User: The target is UPF0231 protein AMR76_15490: MEFEFTKNTLLGEYYVTCSMEHQIVARWLQEEIAQDRTKIEHVLALLEKAHQCPAQEWSYPGREISLMICGDEVTVQDNALNYGHDIELESEFELYDSESVAQCGLEDFESLLMQWQDFLAGY

The starting antibody Fv, numbered sequentially along each chain: VH: QVELVQSGAEVKKPGESLKISCKGSGYTFSKSNIGWVRQAPGKGLEWMGIIILGHSEIRYSPSFQGQVTISADKSISTAYLQWSSLKASDTAMYYCARVMFLFTRAIILYWGQGTLVTVSS VL: DIALTQPASVSGSPGQSITISCTGTSSNIGGYNYVSWYQQHPGKAPKLMIFEVFWPYSGVSNRFSGSKSGNTASLTISGLQAEDEADYYCSSYDTSLKLLVFGGGTKLTVL

The predicted pose of the binder on its target:
């Protein structure tokens, strides 16, 4: 899981780019968290709780994209994929799952948030 | 910004029909979930049911099954709660709510402002 | 029709801490972290305060905290302020009934 952070100094905007498999993680970080330090701290605390209690289910609901954490895995999911329906195996559009859902390790996700936090703090 | 804007207060007589609305904005409505909650005057909150738009599914609390109809029109981002024949006991505040499923559970993230329905002779 | 049990009222003075309890069963509180807390001021819609037992929702003061022991969840408000005077409802998802359930509500008075 590889991410690149960029600041457009002309527009004052922050951009996150990543591998195709984790596009929604980049969206989540840019759109749901952005520069909100309080949200970063909350999610880091949630990851620590999940590490301490790996049998329990934890989540961080967002406006459009939510986190779901169980064991050592973080699922980042578009809210449109609510657990109210089964994925049909006949759909040819399953190739777009990385834009709607991605999974990564808890430690890798924690590292991402710490790197984002360092990036926002500047040099 | 997520908003749920409900239709205005209603004053009705027993036996009349009614359809109240809840319009969502600031998020993807067509694949979301809209719940309905009743609050009788001076009383607590009661779960009525939910429409799961992304799965075309409607679930009713047992106490409200057959008492109301939940529906939606995705083209105008609007959910509805409907009675065919109102009773005086239907007098209450009715809230719509944006509901999210996380794992196997539901949580209410956002509430509409409420629609007061008064049913009296 | 399963409801969660809350005390009808609690009171405290400004600056004190208070706790509101919410008691259910293993199918709606005990086995999972599904409890949410809502604050409702008179004439207003409820507002999400705490989710997943423990966490203040975005924009909610850290004076609000939650906990759970067995089948009882608790909302604690530290440093009470006049604006905390409201009705508080707990809710959970009942895994047996597959529906949301609410507590009866608790009126908090700040004296």
């Amino acid at each position: 899981m590889e991410f690149e952070f960029t600041k457009n100094t002309l527009l004052g905007e922050y951009y996150v780019t990543c591998s195709m498999e984790h596009q929604i993680v980049a969206r989540w970080l840019q759109e749901e968290i952005a520069q909100d330090r309080t949200k970063i701290e909350h999610v880091l605390a949630l990851l620590e709780k999940a590490h301490q209690c790996p049998a329990q289910e934890w989540s961080y609901p967002g406006r459009e994209i939510s986190l779901m954490i169980c064991g050592d895995e973080v699922t980042v999911q578009d809210n449109a994929l609510n657990y109210g329906h089964d994925i049909e195996l006949e759909s040819e559009f399953e190739l777009y799952d990385s834009e709607s859902v991605a999974q990564c390790g808890l430690e890798d996700f924690e590292s991402l948030l710490m790197q984002w936090q360092d990036f926002l703090a500047g040099y | 910004q997520v908003e749920l804007v409900q239709s205005g207060a209603e004053v009705k007589k027993p036996g009349e029909s009614l359809k109240i609305s809840c319009k969502g904005s600031g998020y993807t409505f067509s694949k979301s979930n809209i719940g309905w909650v009743r609050q009788a005057p001076g009383k607590g909150l009661e779960w009525m049911g939910i429409i799961i738009l992304g799965h075309s599914e409607i679930r009713y609390s047992p106490s409200f099954q057959g008492q109301v109809t939940i529906s939606a029109d995705k083209s105008i981002s609007t959910a509805y709660l409907q009675w065919s024949s109102l009773k005086a006991s239907d007098t209450a505040m009715y809230y719509c709510a944006r509901v999210m499923f996380l794992f196997t559970r539901a949580i209410i993230l956002y509430w509409g402002q409420g629609t007061l329905v008064t049913v009296s002779s | 029709d399963i409801a969660l049990t809350q005390p009808a009222s609690v009171s405290g003075s400004p600056g004190q801490s208070i706790t509101i309890s919410c008691t259910g069963t293993s199918s709606n509180i005990g086995g999972y972290n599904y409890v949410s807390w809502y604050q409702q001021h008179p004439g207003k819609a409820p507002k999400l305060m705490i989710f997943e037992v423990f966490w203040p929702y975005s924009g909610v003061s850290n004076r609000f905290s939650g906990s759970k022991s067995g089948n009882t969840a608790s909302l604690t408000i530290s440093g009470l302020q006049a604006e905390d005077e409201a009705d508080y409802y707990c809710s959970s998802y009942d895994t047996s009934l597959k529906l949301l359930v609410f507590g009866g509500g608790t009126k908090l008075t700040v004296l």

Every structure and binding outcome here is computed, not measured in an assay.

Does heavy F101Y + L102I make the antibody bind better?

Expert: No, it is predicted to bind far worse. In the starting CDR-H3, F101 rests against target N82, and L102 against target S59 and P61. The variant cannot be placed reliably. The added hydroxyl or isoleucine's branch near the backbone may fit poorly, but their effects cannot be separated.

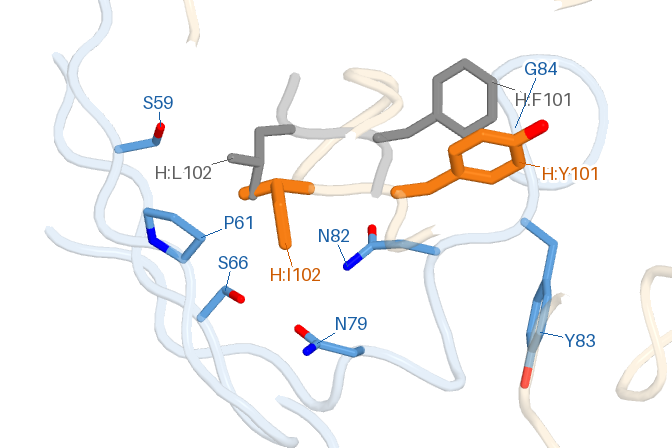
Heavy F101Y + L102I near target S59, P61 and N82, with old side chains gray, new ones orange and target residues blue. Each close-up shows one of several predicted models, with close polar atoms joined by dashes; the text goes by what most predictions agree on, which may be fewer bonds.

User: Evaluate the effect of heavy F103G on affinity.

Expert: Predicted affinity decreases. This CDR-H3 ring lies against target E57, M68, I69 and C70. Glycine removes the side chain and frees the backbone, probably costing both packing and loop rigidity, and no dependable binding pose emerges.

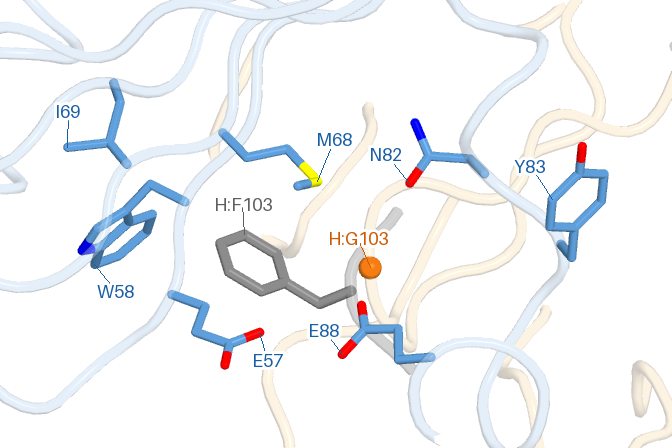
Heavy F103G beside target E57, M68 and I69.

User: Should I expect heavy T28N + H55Y to boost binding?

Expert: No, expect a steep decline. Heavy T28 in CDR-H1 hydrogen-bonds to target E64 through its backbone and side chain, while heavy H55 in CDR-H2 only grazes target H85. The new contacts are uncertain. Asparagine may miss threonine's bonding geometry, though the larger tyrosine could also be responsible.

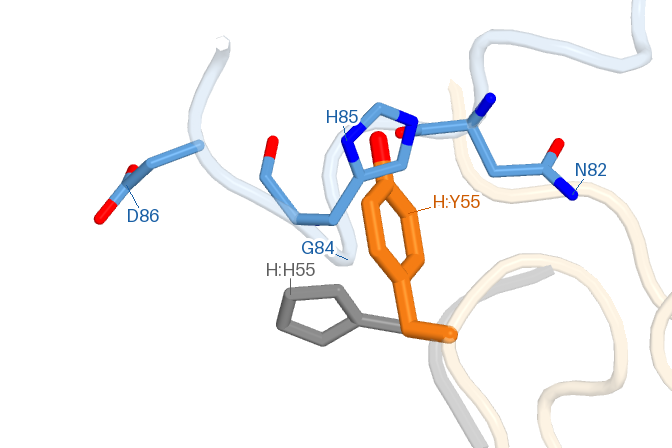
Heavy H55Y laid onto the earlier design's pose, near target G84, H85 and D86.

User: Predict the direction in which heavy G26P + N33D shifts affinity.

Expert: Downward; affinity is expected to drop. In CDR-H1, G26 brushes target R63 and N33 brushes target N82. The variant has no clear placement. Proline may strain the loop, or aspartate may bring an unwelcome charge toward this acidic target.

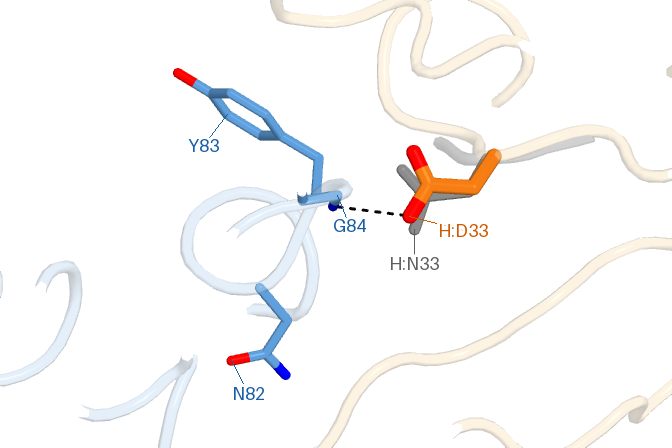
Heavy N33D near target N82, Y83 and G84.

User: Determine whether binding rises after heavy S32N + heavy F103L + light P56L.

Expert: No, predicted binding falls sharply. Heavy S32 has no lasting target contact, and light P56 in CDR-L2 hardly reaches target H42. Losing the heavy F103 ring beside target M68 is a plausible cause, but the pose is unresolved and the other replacements could reshape their loops.

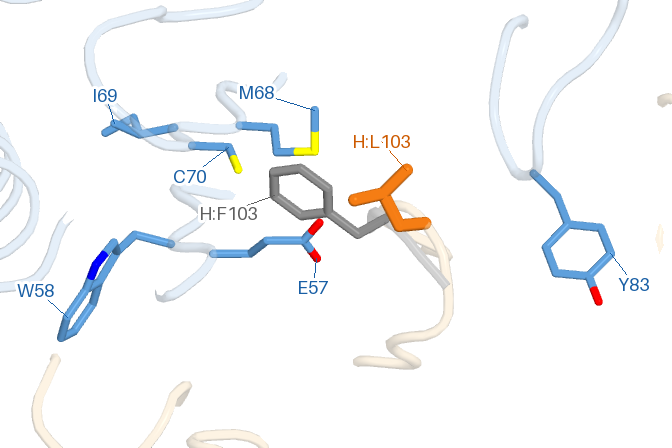
Heavy F103L beside target E57, M68, I69 and C70.

User: Describe the change in predicted affinity from heavy G26I + Y27L + F103L.

Expert: Predicted affinity falls a long way. Heavy G26 and Y27 skim target R63, with Y27 also near target E64, and the new contacts cannot be assigned. Leucine again replaces the broad ring at heavy 103, but disturbing CDR-H1 could matter as much.

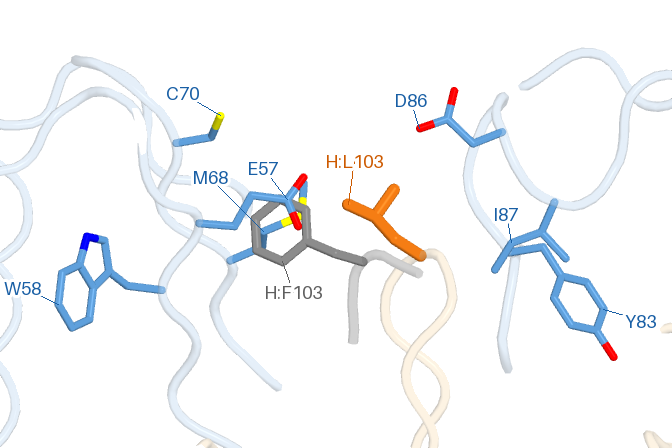
Heavy F103L with target E57, W58, M68 and C70.

User: Does heavy N33Y improve binding?

Expert: No, modelled binding is much worse. Asparagine only just reaches target N82, and with tyrosine the antibody finds no convincing pose. There may be too little room for a ring beside that target loop.

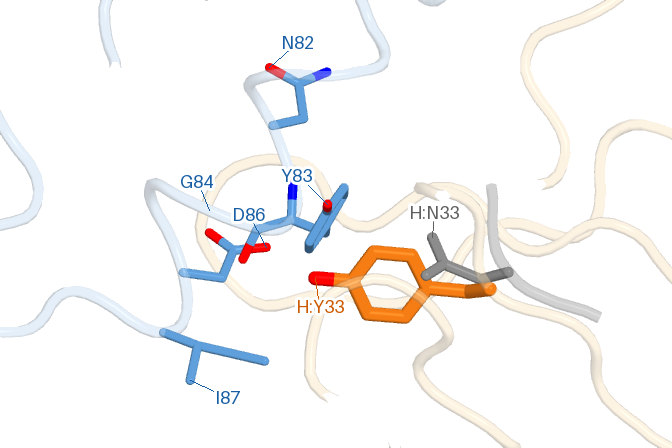
Heavy N33Y near target N82, Y83 and G84.

User: Evaluate how light F54M affects affinity.

Expert: Predicted affinity increases, and this design replaces the start as the running best. Both side chains at this CDR-L2 position lean on target W58, so the contacts do not explain the gain. Flexible methionine may settle against the indole more comfortably.

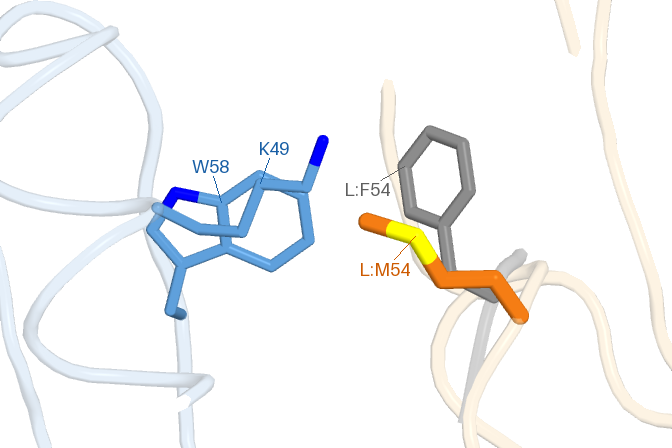
Light F54M beside target K49 and W58.

User: Should I expect a boost from adding heavy T28K + light N33Q + light E52T?

Expert: No, expect a large decline. The original residues all make hydrogen bonds: heavy T28 to target E64, light N33 to target Q56, and light E52 to the backbone and side chain of target S59. No trustworthy pose remains. Altered side-chain lengths may break these bonds, even though lysine's charge complements target E64.

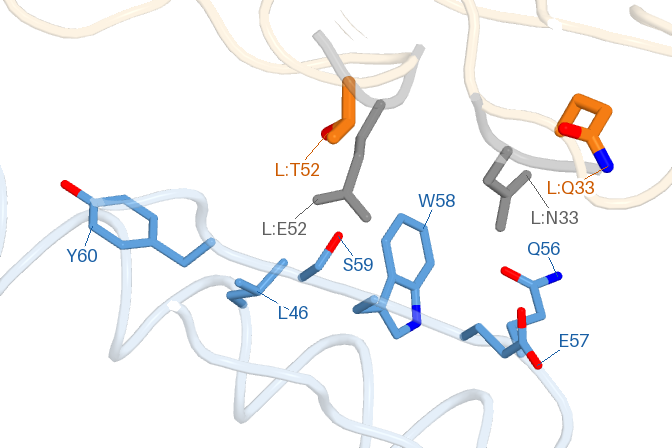
Light N33Q + E52T laid onto the earlier design's pose, near target Q56, W58 and S59.

User: Which way does heavy T28F shift affinity?

Expert: Downward; predicted affinity drops greatly. Phenylalanine lacks the hydroxyl that bonds to target E64 and brings a bulky, nonpolar ring to a charged patch. Its placement is uncertain, but this lone replacement suggests that threonine's size and polarity matter.

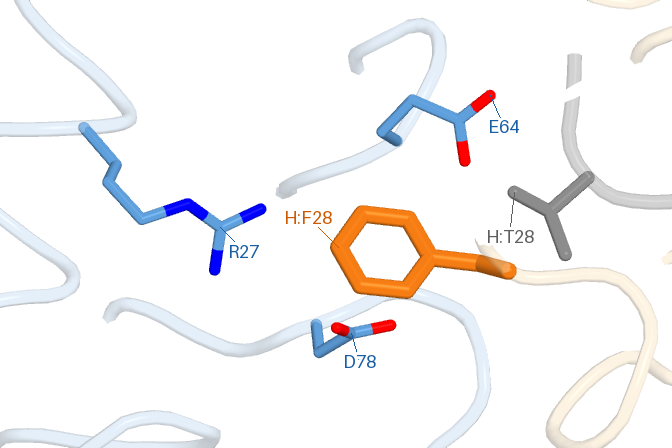
Heavy T28F near target R27, E64 and D78.

User: Determine whether binding rises after heavy G54V + light F51Y.

Expert: Yes, computed binding rises, and both replacements join light F54M in the running best. Heavy G54 in CDR-H2 scarcely meets target Y83, whereas valine makes nonpolar contact with target A80. In the light framework, Y51 keeps the ring against target H42 and P61 and adds a hydrogen bond to the target S59 backbone. Heavy M100 also gains contact with target P61, while heavy F101 loses its hold on target N82. Either replacement could drive the gain.

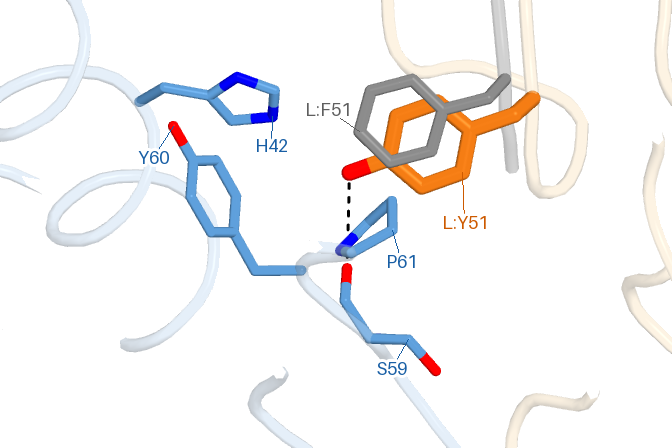
Light F51Y beside target H42, S59 and P61.

User: Describe how predicted affinity changes with heavy M100L + F103Q.

Expert: Predicted affinity falls. Heavy L100 keeps methionine's contact with target P61 and adds target N79. Heavy Q103 still touches target M68 and gains a backbone hydrogen bond to target N82, but loses target E57, I69 and C70. That lost packing may outweigh the gains, which include heavy R59 bonding to the target Y83 backbone and heavy F101 meeting target N82 again.

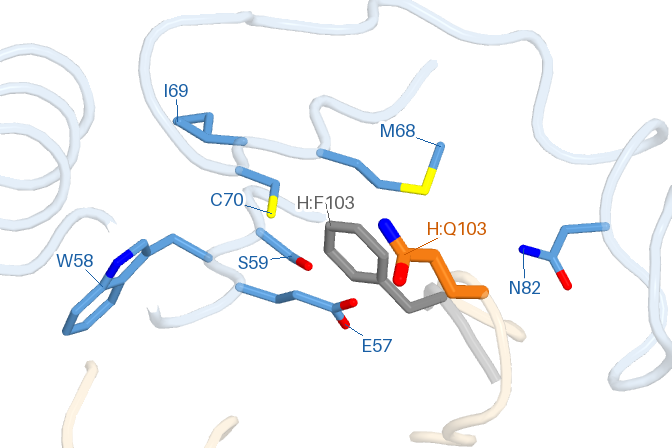
Heavy F103Q with target E57, M68, C70 and N82.

User: Does light Y51F + M54F + W55N make it bind better?

Expert: Yes, predicted binding goes up, making this the running best. Light W55 in CDR-L2 spreads across target H42, A45, L46, K49 and W58. The smaller, polar asparagine keeps only W58 and hydrogen-bonds to the target S59 backbone. Light F51 gives up its own bond there and rests on target S59 and P61, while light F54 trades target K49 for Q56 and keeps W58.

Heavy M100 shifts from target P61 to N82, where heavy F101 regains packing and backbone bonding. Removing the bulky tryptophan may let the antibody seat better, though this design does not isolate it.

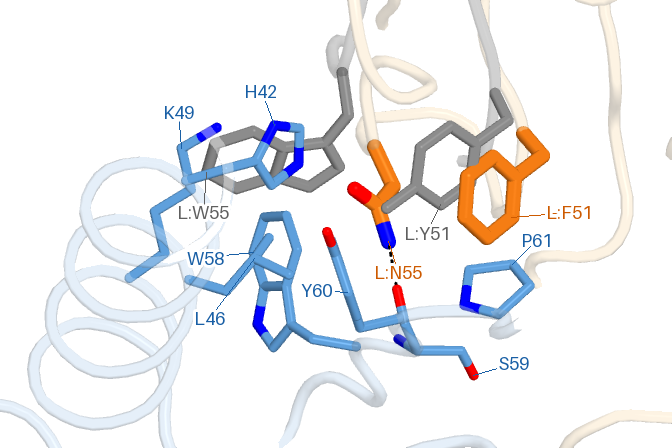
Light Y51F + W55N near target H42, W58, S59 and P61.

User: Evaluate the effect of light Y93H.

Expert: It has no discernible effect on predicted affinity, so the running best keeps tyrosine. Light Y93 in CDR-L3 hydrogen-bonds to target D86, while the shorter histidine makes no consistent contact. That bond seems to add little, perhaps because water can replace it.

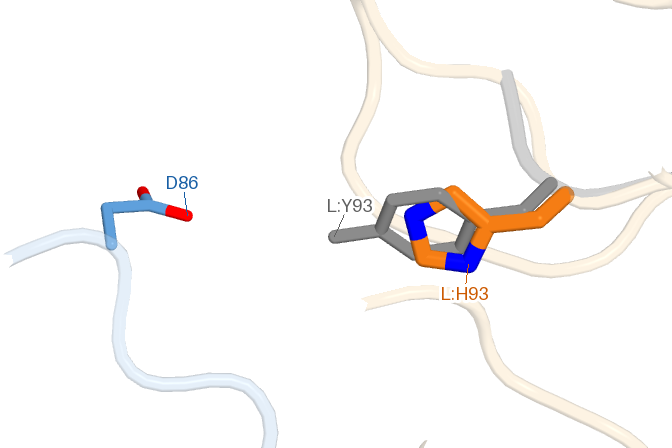
Light Y93H beside target D86.

User: Which design is best overall, and what does this target want from a binder?

Expert: The best design differs from the start by heavy G54V + light W55N and is predicted to bind far better: VH: QVELVQSGAEVKKPGESLKISCKGSGYTFSKSNIGWVRQAPGKGLEWMGIIILVHSEIRYSPSFQGQVTISADKSISTAYLQWSSLKASDTAMYYCARVMFLFTRAIILYWGQGTLVTVSS VL: DIALTQPASVSGSPGQSITISCTGTSSNIGGYNYVSWYQQHPGKAPKLMIFEVFNPYSGVSNRFSGSKSGNTASLTISGLQAEDEADYYCSSYDTSLKLLVFGGGTKLTVL

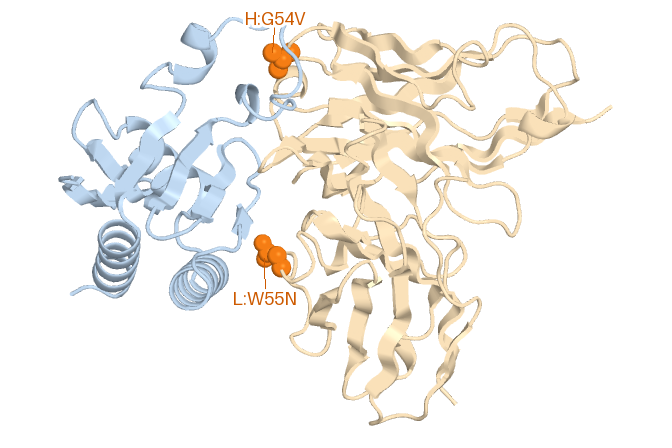
The final complex, with the target pale blue, the antibody pale orange, and heavy G54V and light W55N as orange spheres.

The predictions favor nonpolar packing from the heavy chain: an aromatic F103 against target E57 and M68 through C70, L102 against target S59 and P61, and F101 along target N82 through G84. Compact heavy V54 suits target A80, although its contribution is never isolated.

They also favor well-placed polar groups, with heavy T28 bonding to target E64, and light E52 and N55 to target S59. Light 54 can cover target W58 with methionine or phenylalanine, and a ring at light 51 covers target P61. Light 93 tolerates histidine as well as tyrosine.

They argue against bulky rings at heavy 28 or 33 and against giving up the ring at heavy 103, since every design that does either is predicted to bind worse.